Interviewer: The target is a bacterial nucleotidyl transferase of the AbiEii/AbiGii toxin family, and the binder is a nanobody, numbered sequentially along its chain.

Target: MYVFQGVLLSEELDVLKLVAQILDEQEISYMITGSIAANYYTIPRMTRDIDVIVELHSDVIDNTYTAFKSEFYIDRQMISEAIAKQSSFNIIHNKTLVKVDFIVKKDSEYRREEFGRRKRVEIDEASINITAPEDLIISKLYWAKDSHSEMQLRDVKNLSEDLCNINRPYLEKWVKKLGLEKIYEEALK

Starting nanobody: EVQLVESGGGVVQPGGSLRLSCAASGFTYPVLISYWYRQAAGIERELIARITLFGAINYVDSVKGRFTISRDNSENTMYLQMNSLRAEDTGLYYCAKRYWLSEDENIKIWGQGTLVTVSS

Modelled complex:
């Protein structure tokens, strides 16, 4: 009996699979990040949040809105604003109230590198794009640098210790370039 | 009582293949991560392959492309298929599994090991 697994992931996993299917059908490039990605790579923990980095531009707003509106609360103006500002918007699955945060990909050297390193994996019979483990570490460090969140730091420690063959030169390069050395040392204590 | 028992070790010539098995019993909680380690004489135990509950697989460079970790549908038996074996693959092979004790607590348990010898 998988008592904690059933509580942690069933609704969120179903919503994730639906979102991934819709994005693939619309040919929108994306990758899963955040706590769901951490659960794939290492020790799972409870999370209600689905975080998706997405490449969107203004000419697909109507198609995106239409593709999601039947099962999700989605706001056309929020999509348009997120694209213009390279920020984020969310959608909410009507039946489960699971929130999906879409983060519009910024066009910077690191963000292009991160997005290009995304992996196609199989999760519960669905094919899904996910962030690489080094970039997931970087993402969690970036979030934790001001908050010092114990959960984010624990995720970094778990990712660092439980994975073999981490690309350490790549990770150390970007930790340095993004000013994350201090928070990274804290996570590994 | 939770137990892991490895099997399938033996003596094989270079270039040969072996399939190791890890039979698990006594688990009542989810297994979160399953591991294969190896230990050559005089060296510390080395993680060589792992698979998570959700199917993420990771290998150390020295075995990538030659070794394949897998598990059955029941998740009670895990395997390591070892192909193109080399002398440096000689050692004691252990399986390990990490599982939940509670929402905030997990532990890692180990098998006894099975010996693999690669020699001509």
């Amino acid at each position: 009996m998988y008592v904690f697994q059933g509580v942690l992931l069933s609704e969120e996993l179903d919503v994730l699979k639906l979102v991934a299917q819709i994005l693939d059908e619309q040919e929108i490039s994306y990758m899963i990040t955040g706590s769901i990605a951490a659960n794939y790579y290492t020790i799972p923990r409870m999370t209600r949040d689905i975080d998706v980095i997405v490449e969107l531009h203004s000419d697909v707003i109507d198609n995106t809105y239409t593709a999601f509106k039947s099962e999700f609360y989605i706001d056309r103006q929020m999509i348009s604003e997120a694209i213009a500002k390279q920020s984020s918007f969310n959608i909410i699955h009507n039946k489960t109230l699971v929130k999906v945060d879409f983060i519009v990909k910024k066009d910077s050297e690191y963000r292009r590198e991160e997005f290009g390193r995304r992996k196609r994996v199989e999760i519960d019979e669905a094919s899904i794009n996910i962030t690489a483990p080094e970039d997931l570490i970087i993402s969690k460090l970036y979030w934790a640098k001001d908050s010092h969140s114990e959960m984010q730091l624990r995720d970094v420690k778990n990712l660092s210790e439980d994975l073999c063959n981490i690309n350490r030169p790549y990770l150390e390069k970007w930790v340095k370039k993004l000013g994350l050395e201090k928070i990274y040392e804290e996570a590994l204590k | 009582e939770v137990q892991l028992v490895e099997s399938g070790g033996g003596v094989v010539q270079p270039g040969g293949s072996l399939r190791l098995s890890c039979a698990a019993s006594g688990f009542t909680y989810p297994v979160l991560i399953s591991y294969w380690y190896r230990q050559a004489a005089g060296i510390e135990r080395e993680l060589i392959a792992r698979i998570t509950l959700f199917g993420a697989i990771n290998y150390v460079d020295s075995v990538k492309g030659r070794f394949t970790i897998s598990r059955d549908n029941s998740e009670n038996t895990m395997y390591l298929q070892m192909n193109s074996l080399r002398a440096e693959d000689t050692g004691l092979y252990y399986c390990a599994k990490r599982y939940w004790l509670s929402e905030d607590e997990n532990i890692k348990i180990w098998g006894q090991g099975t010996l693999v010898t690669v020699s001509s």

Where is the site?

Designer: It spans the target's N-terminal helix around Phe4, the stretch from Asn39 to Pro44, and Asp162 to Asn165. All structures and binding outcomes here are computed, not measured. Each mutant is built on the template, the best design so far, and compared with it.

Interviewer: In the binder's CDR2, Thr52 hydrogen-bonds to the target's Tyr40 backbone and rests against Tyr41. Could Thr52Val weaken the interaction?

Designer: Yes, it is predicted to weaken it greatly, leaving no reliable pose. Valine is similar in size but has no hydroxyl, so the hydrogen bond probably matters. Thr52 stays.

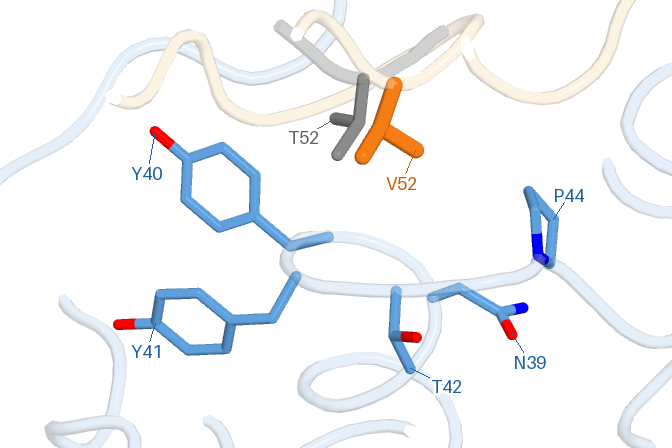
Thr52Val near target Tyr40 and Tyr41, with the old side chain gray, the new one orange and target residues blue. These views use one predicted model apiece and draw its polar contacts as dashes; the discussion ignores those that don't recur across predictions.

Interviewer: Glu103 in CDR3 lies against target Phe4 and Met46. What does Glu103Tyr do to the interaction?

Designer: Nothing notable; the predicted interaction holds. Tyrosine keeps only the Met46 contact, suggesting that the negative charge is dispensable. The template retains glutamate.

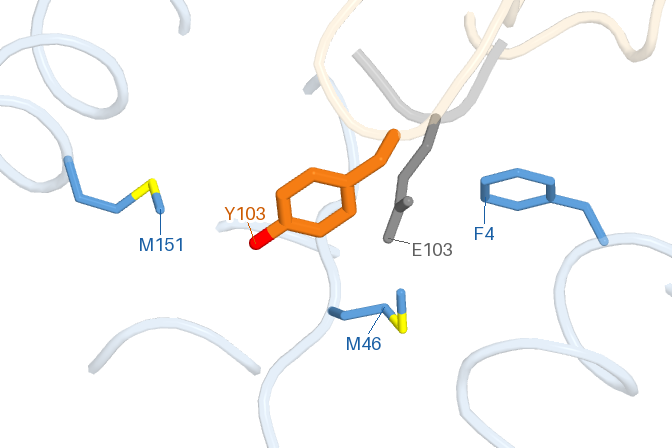
Glu103Tyr beside target Phe4 and Met46.

Interviewer: Phe54 touches target Leu9, Asn39, Tyr40 and Pro44, while Ala56 meets target Tyr40 and Tyr41. Asn58 contacts target Leu163 and Cys164, bonding to the latter's backbone. Does combining Phe54Ile, Ala56Leu, Asn58His and Glu103Ile weaken or strengthen the association?

Designer: It weakens the modelled association sharply and is dropped. No dependable placement emerges. Reshaping three CDR2 contacts may spoil the fit, but no single replacement can be blamed.

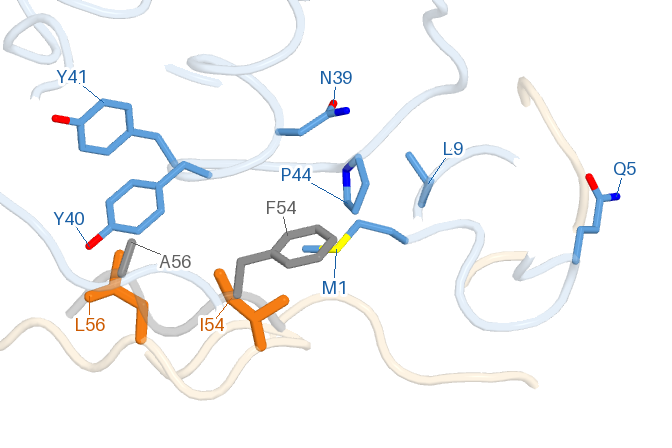
Phe54Ile and Ala56Leu near target Leu9, Tyr40 and Tyr41.

Interviewer: Pro30 in CDR1 has no lasting target contact. Evaluate Pro30Leu: better binder, worse or equivalent?

Designer: A worse binder in the prediction, with an uncertain pose. Contacts don't explain this, though proline may hold the loop in shape. It stays.

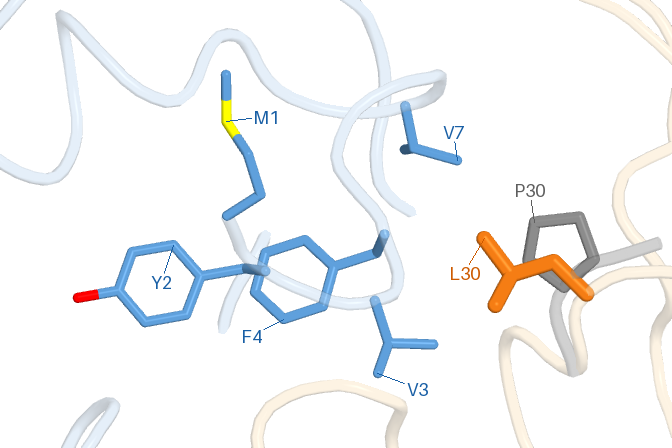
Pro30Leu with target Met1 and Phe4.

Interviewer: Trp100 in CDR3 leans on target Phe4, and Phe54 sits among target Leu9, Tyr40 and their neighbours. Claim: Phe54Val with Trp100Tyr binds better than the template. Agree?

Designer: Disagree; it is expected to bind far worse, and cannot be placed with confidence. Valine may underfill the ring's space, although its effect is not isolated. Neither is kept.

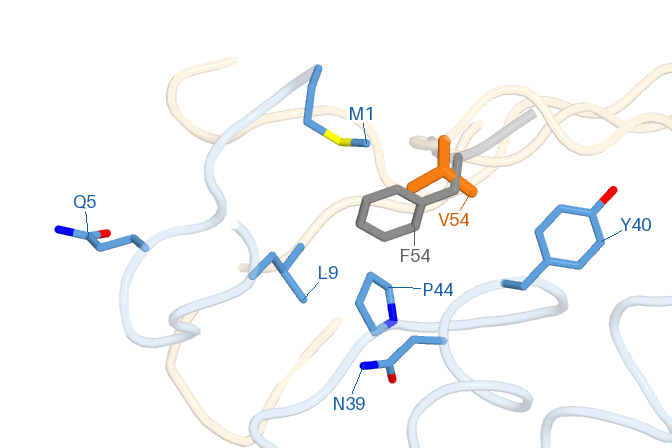
Phe54Val near target Leu9, Asn39, Tyr40 and Pro44.

Interviewer: In CDR1, Leu32 touches target Pro44 and Tyr35 hydrogen-bonds to target Asp162. Asn58 bonds to target Cys164, and Ser102 grazes target Phe4. True or false: Leu32Val, Tyr35Val, Asn58Arg and Ser102Phe together would favor binding.

Designer: False; they are predicted to disfavor it strongly, so the template stands. With no trustworthy pose, lost hydrogen bonds and crowding are only possible explanations.

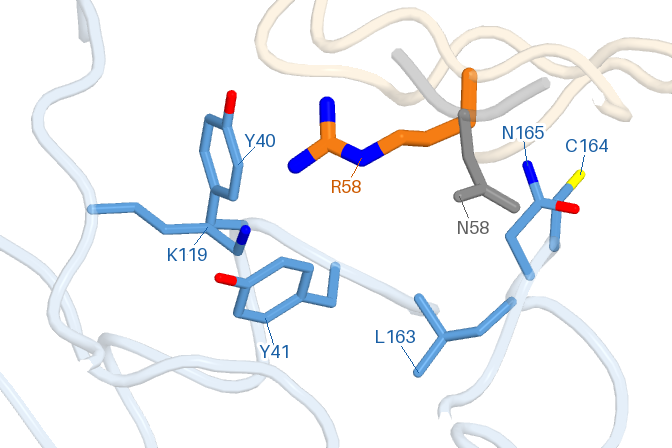
Asn58Arg near target Leu163, Cys164 and Asn165.

Interviewer: Could Trp100Arg, which removes the ring lying against target Phe4, weaken the interaction?

Designer: Unlikely; it is predicted to strengthen it. Arginine gives up Phe4 and hydrogen-bonds to the target's Pro44 backbone. A long, flexible donor suits a backbone carbonyl, which may explain the gain. Arg100 enters the template.

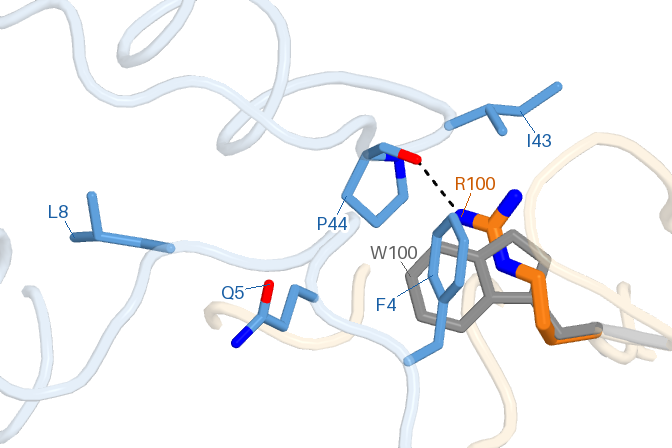
Trp100Arg with target Phe4 and Pro44.

Interviewer: Asn58 now bonds to target Asn165 as well as Cys164, while the binder's Val31, Ile57 and Tyr99 make no consistent contact. Say what Val31Pro, Ile57Leu, Asn58Asp and Tyr99Phe do together.

Designer: They tighten the computed interaction, and all four carry forward. Asp58 bonds to the backbones of target Cys164 and Asn165, and Ile33 takes over from Arg50 in packing against target Asp162. A carboxylate plausibly suits those backbone amides, but the other replacements could contribute through loop shape.

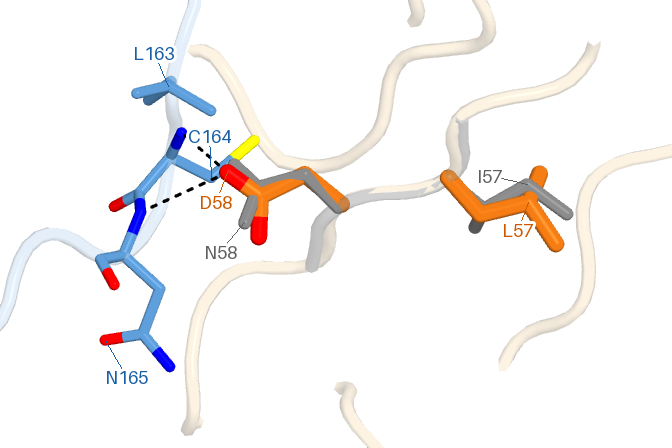
Asn58Asp and Ile57Leu beside target Leu163, Cys164 and Asn165.

Interviewer: Pro31 makes no regular contact, Asp58 and Arg100 hold their backbone bonds, and Asn106 brushes target Ile43. Does the mutant with Pro31Val, Asp58Asn, Arg100Trp and Asn106Asp weaken or strengthen the association?

Designer: It weakens it in the model and is set aside. Trp100 returns to target Phe4, and Asp106 still only brushes target Ile43. The backbone bonds to target Pro44 and Asn165 disappear, which may account for the decline.

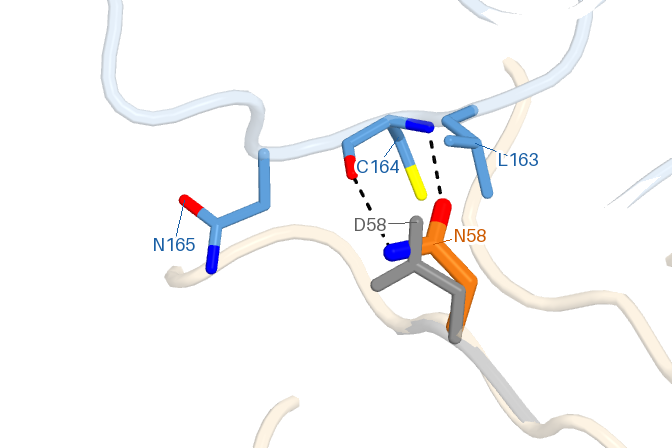
Asp58Asn beside target Cys164 and Asn165.

Interviewer: Ile33 in CDR1 nestles against target Thr42, Ile43 and Asp162. Arg50 in CDR2 bonds to the backbones of target Tyr41 and Asp162. Is Ile33Lys with Arg50Lys better, worse or equivalent?

Designer: A far worse binder by prediction, without a credible pose. Lysine may be unable to bridge two carbonyls as arginine does, or position 33 may resist a partly buried charge. Both are discarded.

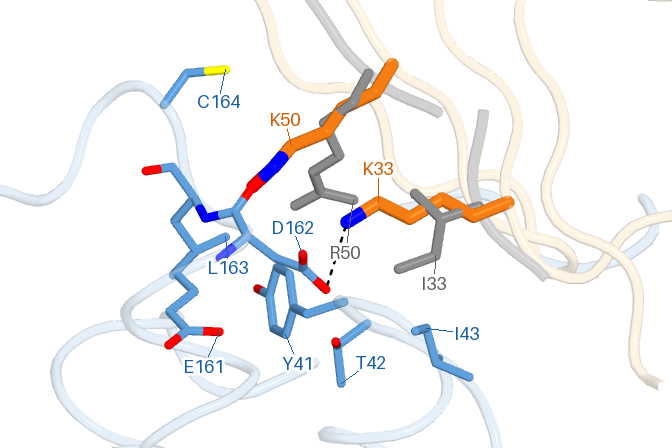
Arg50Lys and Ile33Lys near target Tyr41, Ile43 and Asp162.

Interviewer: Ala56 sits against target Tyr40 and Tyr41, and Asp58 along target Leu163 to Asn165. Claim: Ala56Gln with Asp58Trp improves on the template. Agree?

Designer: Disagree; predicted binding is much worse, and the pose is unresolved. Both side chains grow, perhaps beyond the available room, and tryptophan cannot accept aspartate's hydrogen bonds. The template is unchanged.

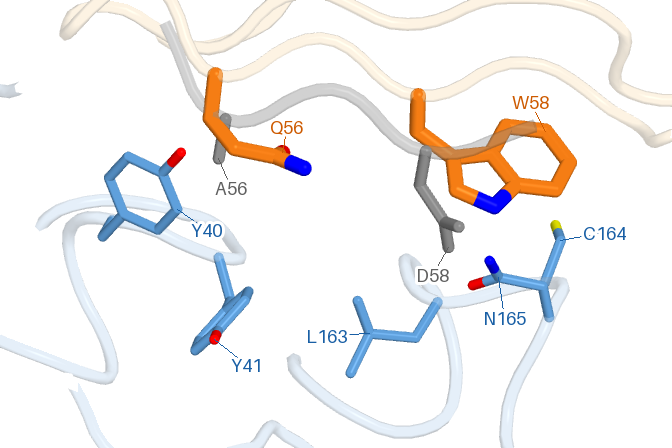
Asp58Trp and Ala56Gln near target Tyr40, Tyr41 and Cys164.

Interviewer: Ile33 contacts target Thr42, Ile43 and Asp162, and Arg100 bonds to target Pro44. True or false: Ile33Met with Arg100Phe would favor binding.

Designer: True, as modelled, and both join the template. Met33 keeps the same partners, Phe100 trades the hydrogen bond for contact with target Phe4, and framework Leu47 now reaches target Asp162. Flexible methionine may settle better, or phenylalanine may fit better than tryptophan; their effects are not separated.

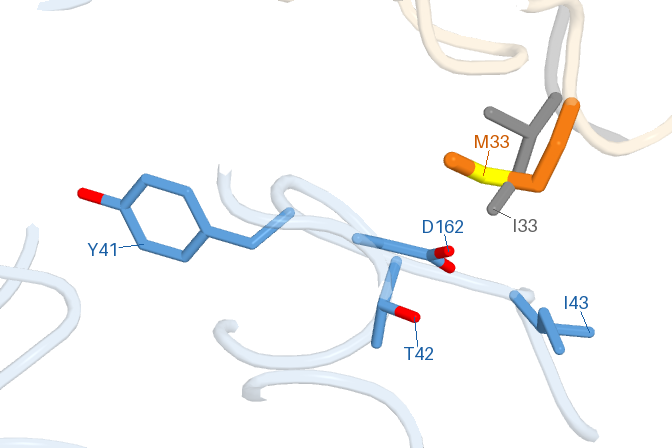
Ile33Met with target Thr42, Ile43 and Asp162.

Interviewer: Here Asp58 touches target Cys164 and bonds to its backbone, and Arg98 in CDR3 lies on target Ile43. Could Asp58Ser with Arg98Lys weaken the interaction?

Designer: Yes, weakening is predicted, so neither is adopted. Both new residues keep those contacts, and Ser58 gains a bond to target Asn165 while the binder's Asp61 loses its own. That exchange doesn't clearly explain the result.

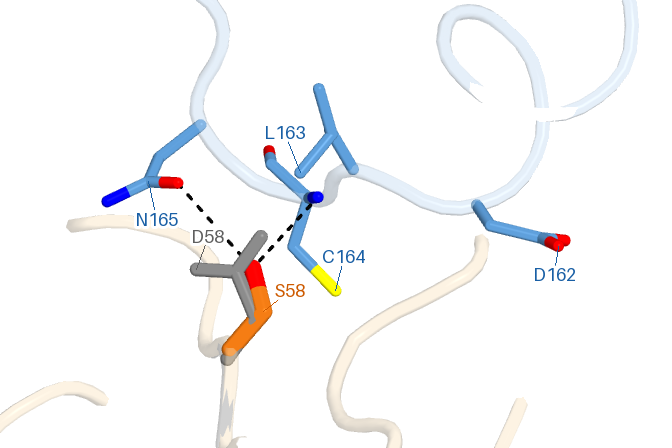
Asp58Ser beside target Cys164 and Asn165.

Interviewer: Tyr35 bonds to target Asp162, and Arg50 bridges the target's Tyr41 and Asp162 backbones. What do Tyr35Asn and Arg50Tyr do?

Designer: They loosen the predicted interaction greatly and are rejected. Asn35 bonds to the backbone of target Asp162, and Arg98 forms a salt bridge with that residue. But Tyr50 merely rests on target Leu163 and Cys164, and Asp58 loses its hold. The new contacts apparently cannot compensate.

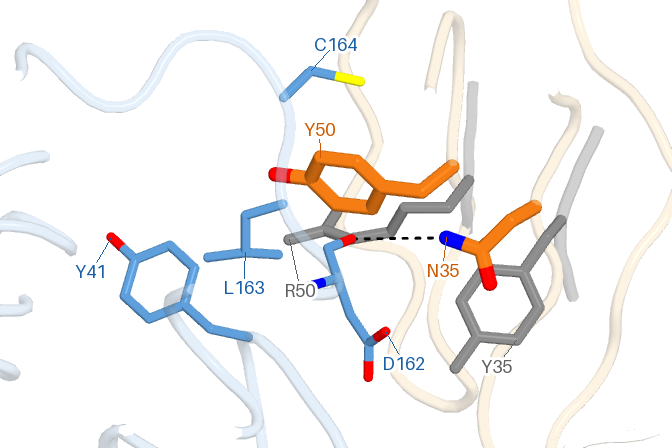
Arg50Tyr and Tyr35Asn near target Tyr41, Asp162 and Leu163.

Interviewer: Does Arg50Leu alone, at that same bridge, weaken or strengthen the association?

Designer: It weakens the computed association severely. Leucine touches target Leu163, but its side chain donates no hydrogen bonds. That suggests greasy contact cannot substitute for the bridge, consistent with the lysine and tyrosine mutants. Arg50 stays.

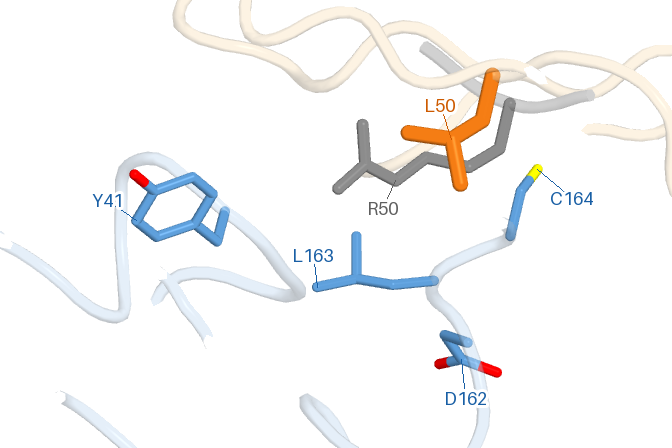
Arg50Leu near target Tyr41, Asp162 and Leu163.

Interviewer: Which design comes out best overall?

Designer: The one carrying Val31Pro, Ile33Met, Ile57Leu, Asn58Asp, Tyr99Phe and Trp100Phe. It is predicted to bind far better than the start, with moderate confidence in its interface.

Final nanobody: EVQLVESGGGVVQPGGSLRLSCAASGFTYPPLMSYWYRQAAGIERELIARITLFGALDYVDSVKGRFTISRDNSENTMYLQMNSLRAEDTGLYYCAKRFFLSEDENIKIWGQGTLVTVSS

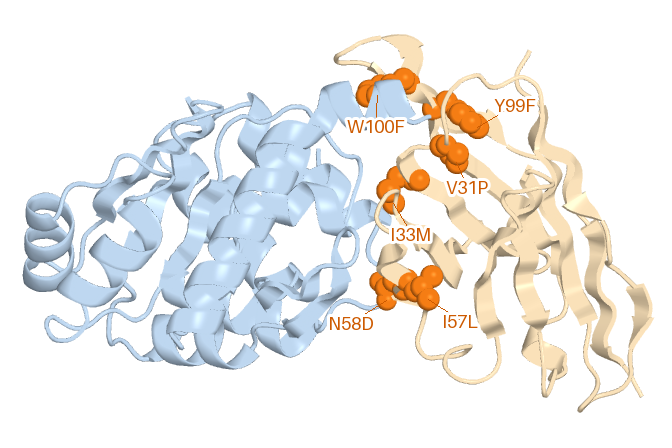
The final complex, with the target pale blue, the binder pale orange and side chains that differ from the start as orange spheres.

Interviewer: What does this target want from a binder?

Designer: The predictions favor hydrogen bonds to its backbone: arginine at binder position 50 for target Tyr41 and Asp162, threonine at 52 for target Tyr40, and probably aspartate at 58 for target Cys164. Position 100 can work through arginine reaching target Pro44 or, alongside Met33, phenylalanine meeting target Phe4.

Less certainly, because the evidence comes from combined replacements, they favor a hydrophobic residue at 33, tyrosine at 35, an aromatic ring at 54 and something small at 56. They argue against losing Pro30, adding bulk at 56 and 58, and above all removing the hydrogen-bonding groups of Arg50 or Thr52.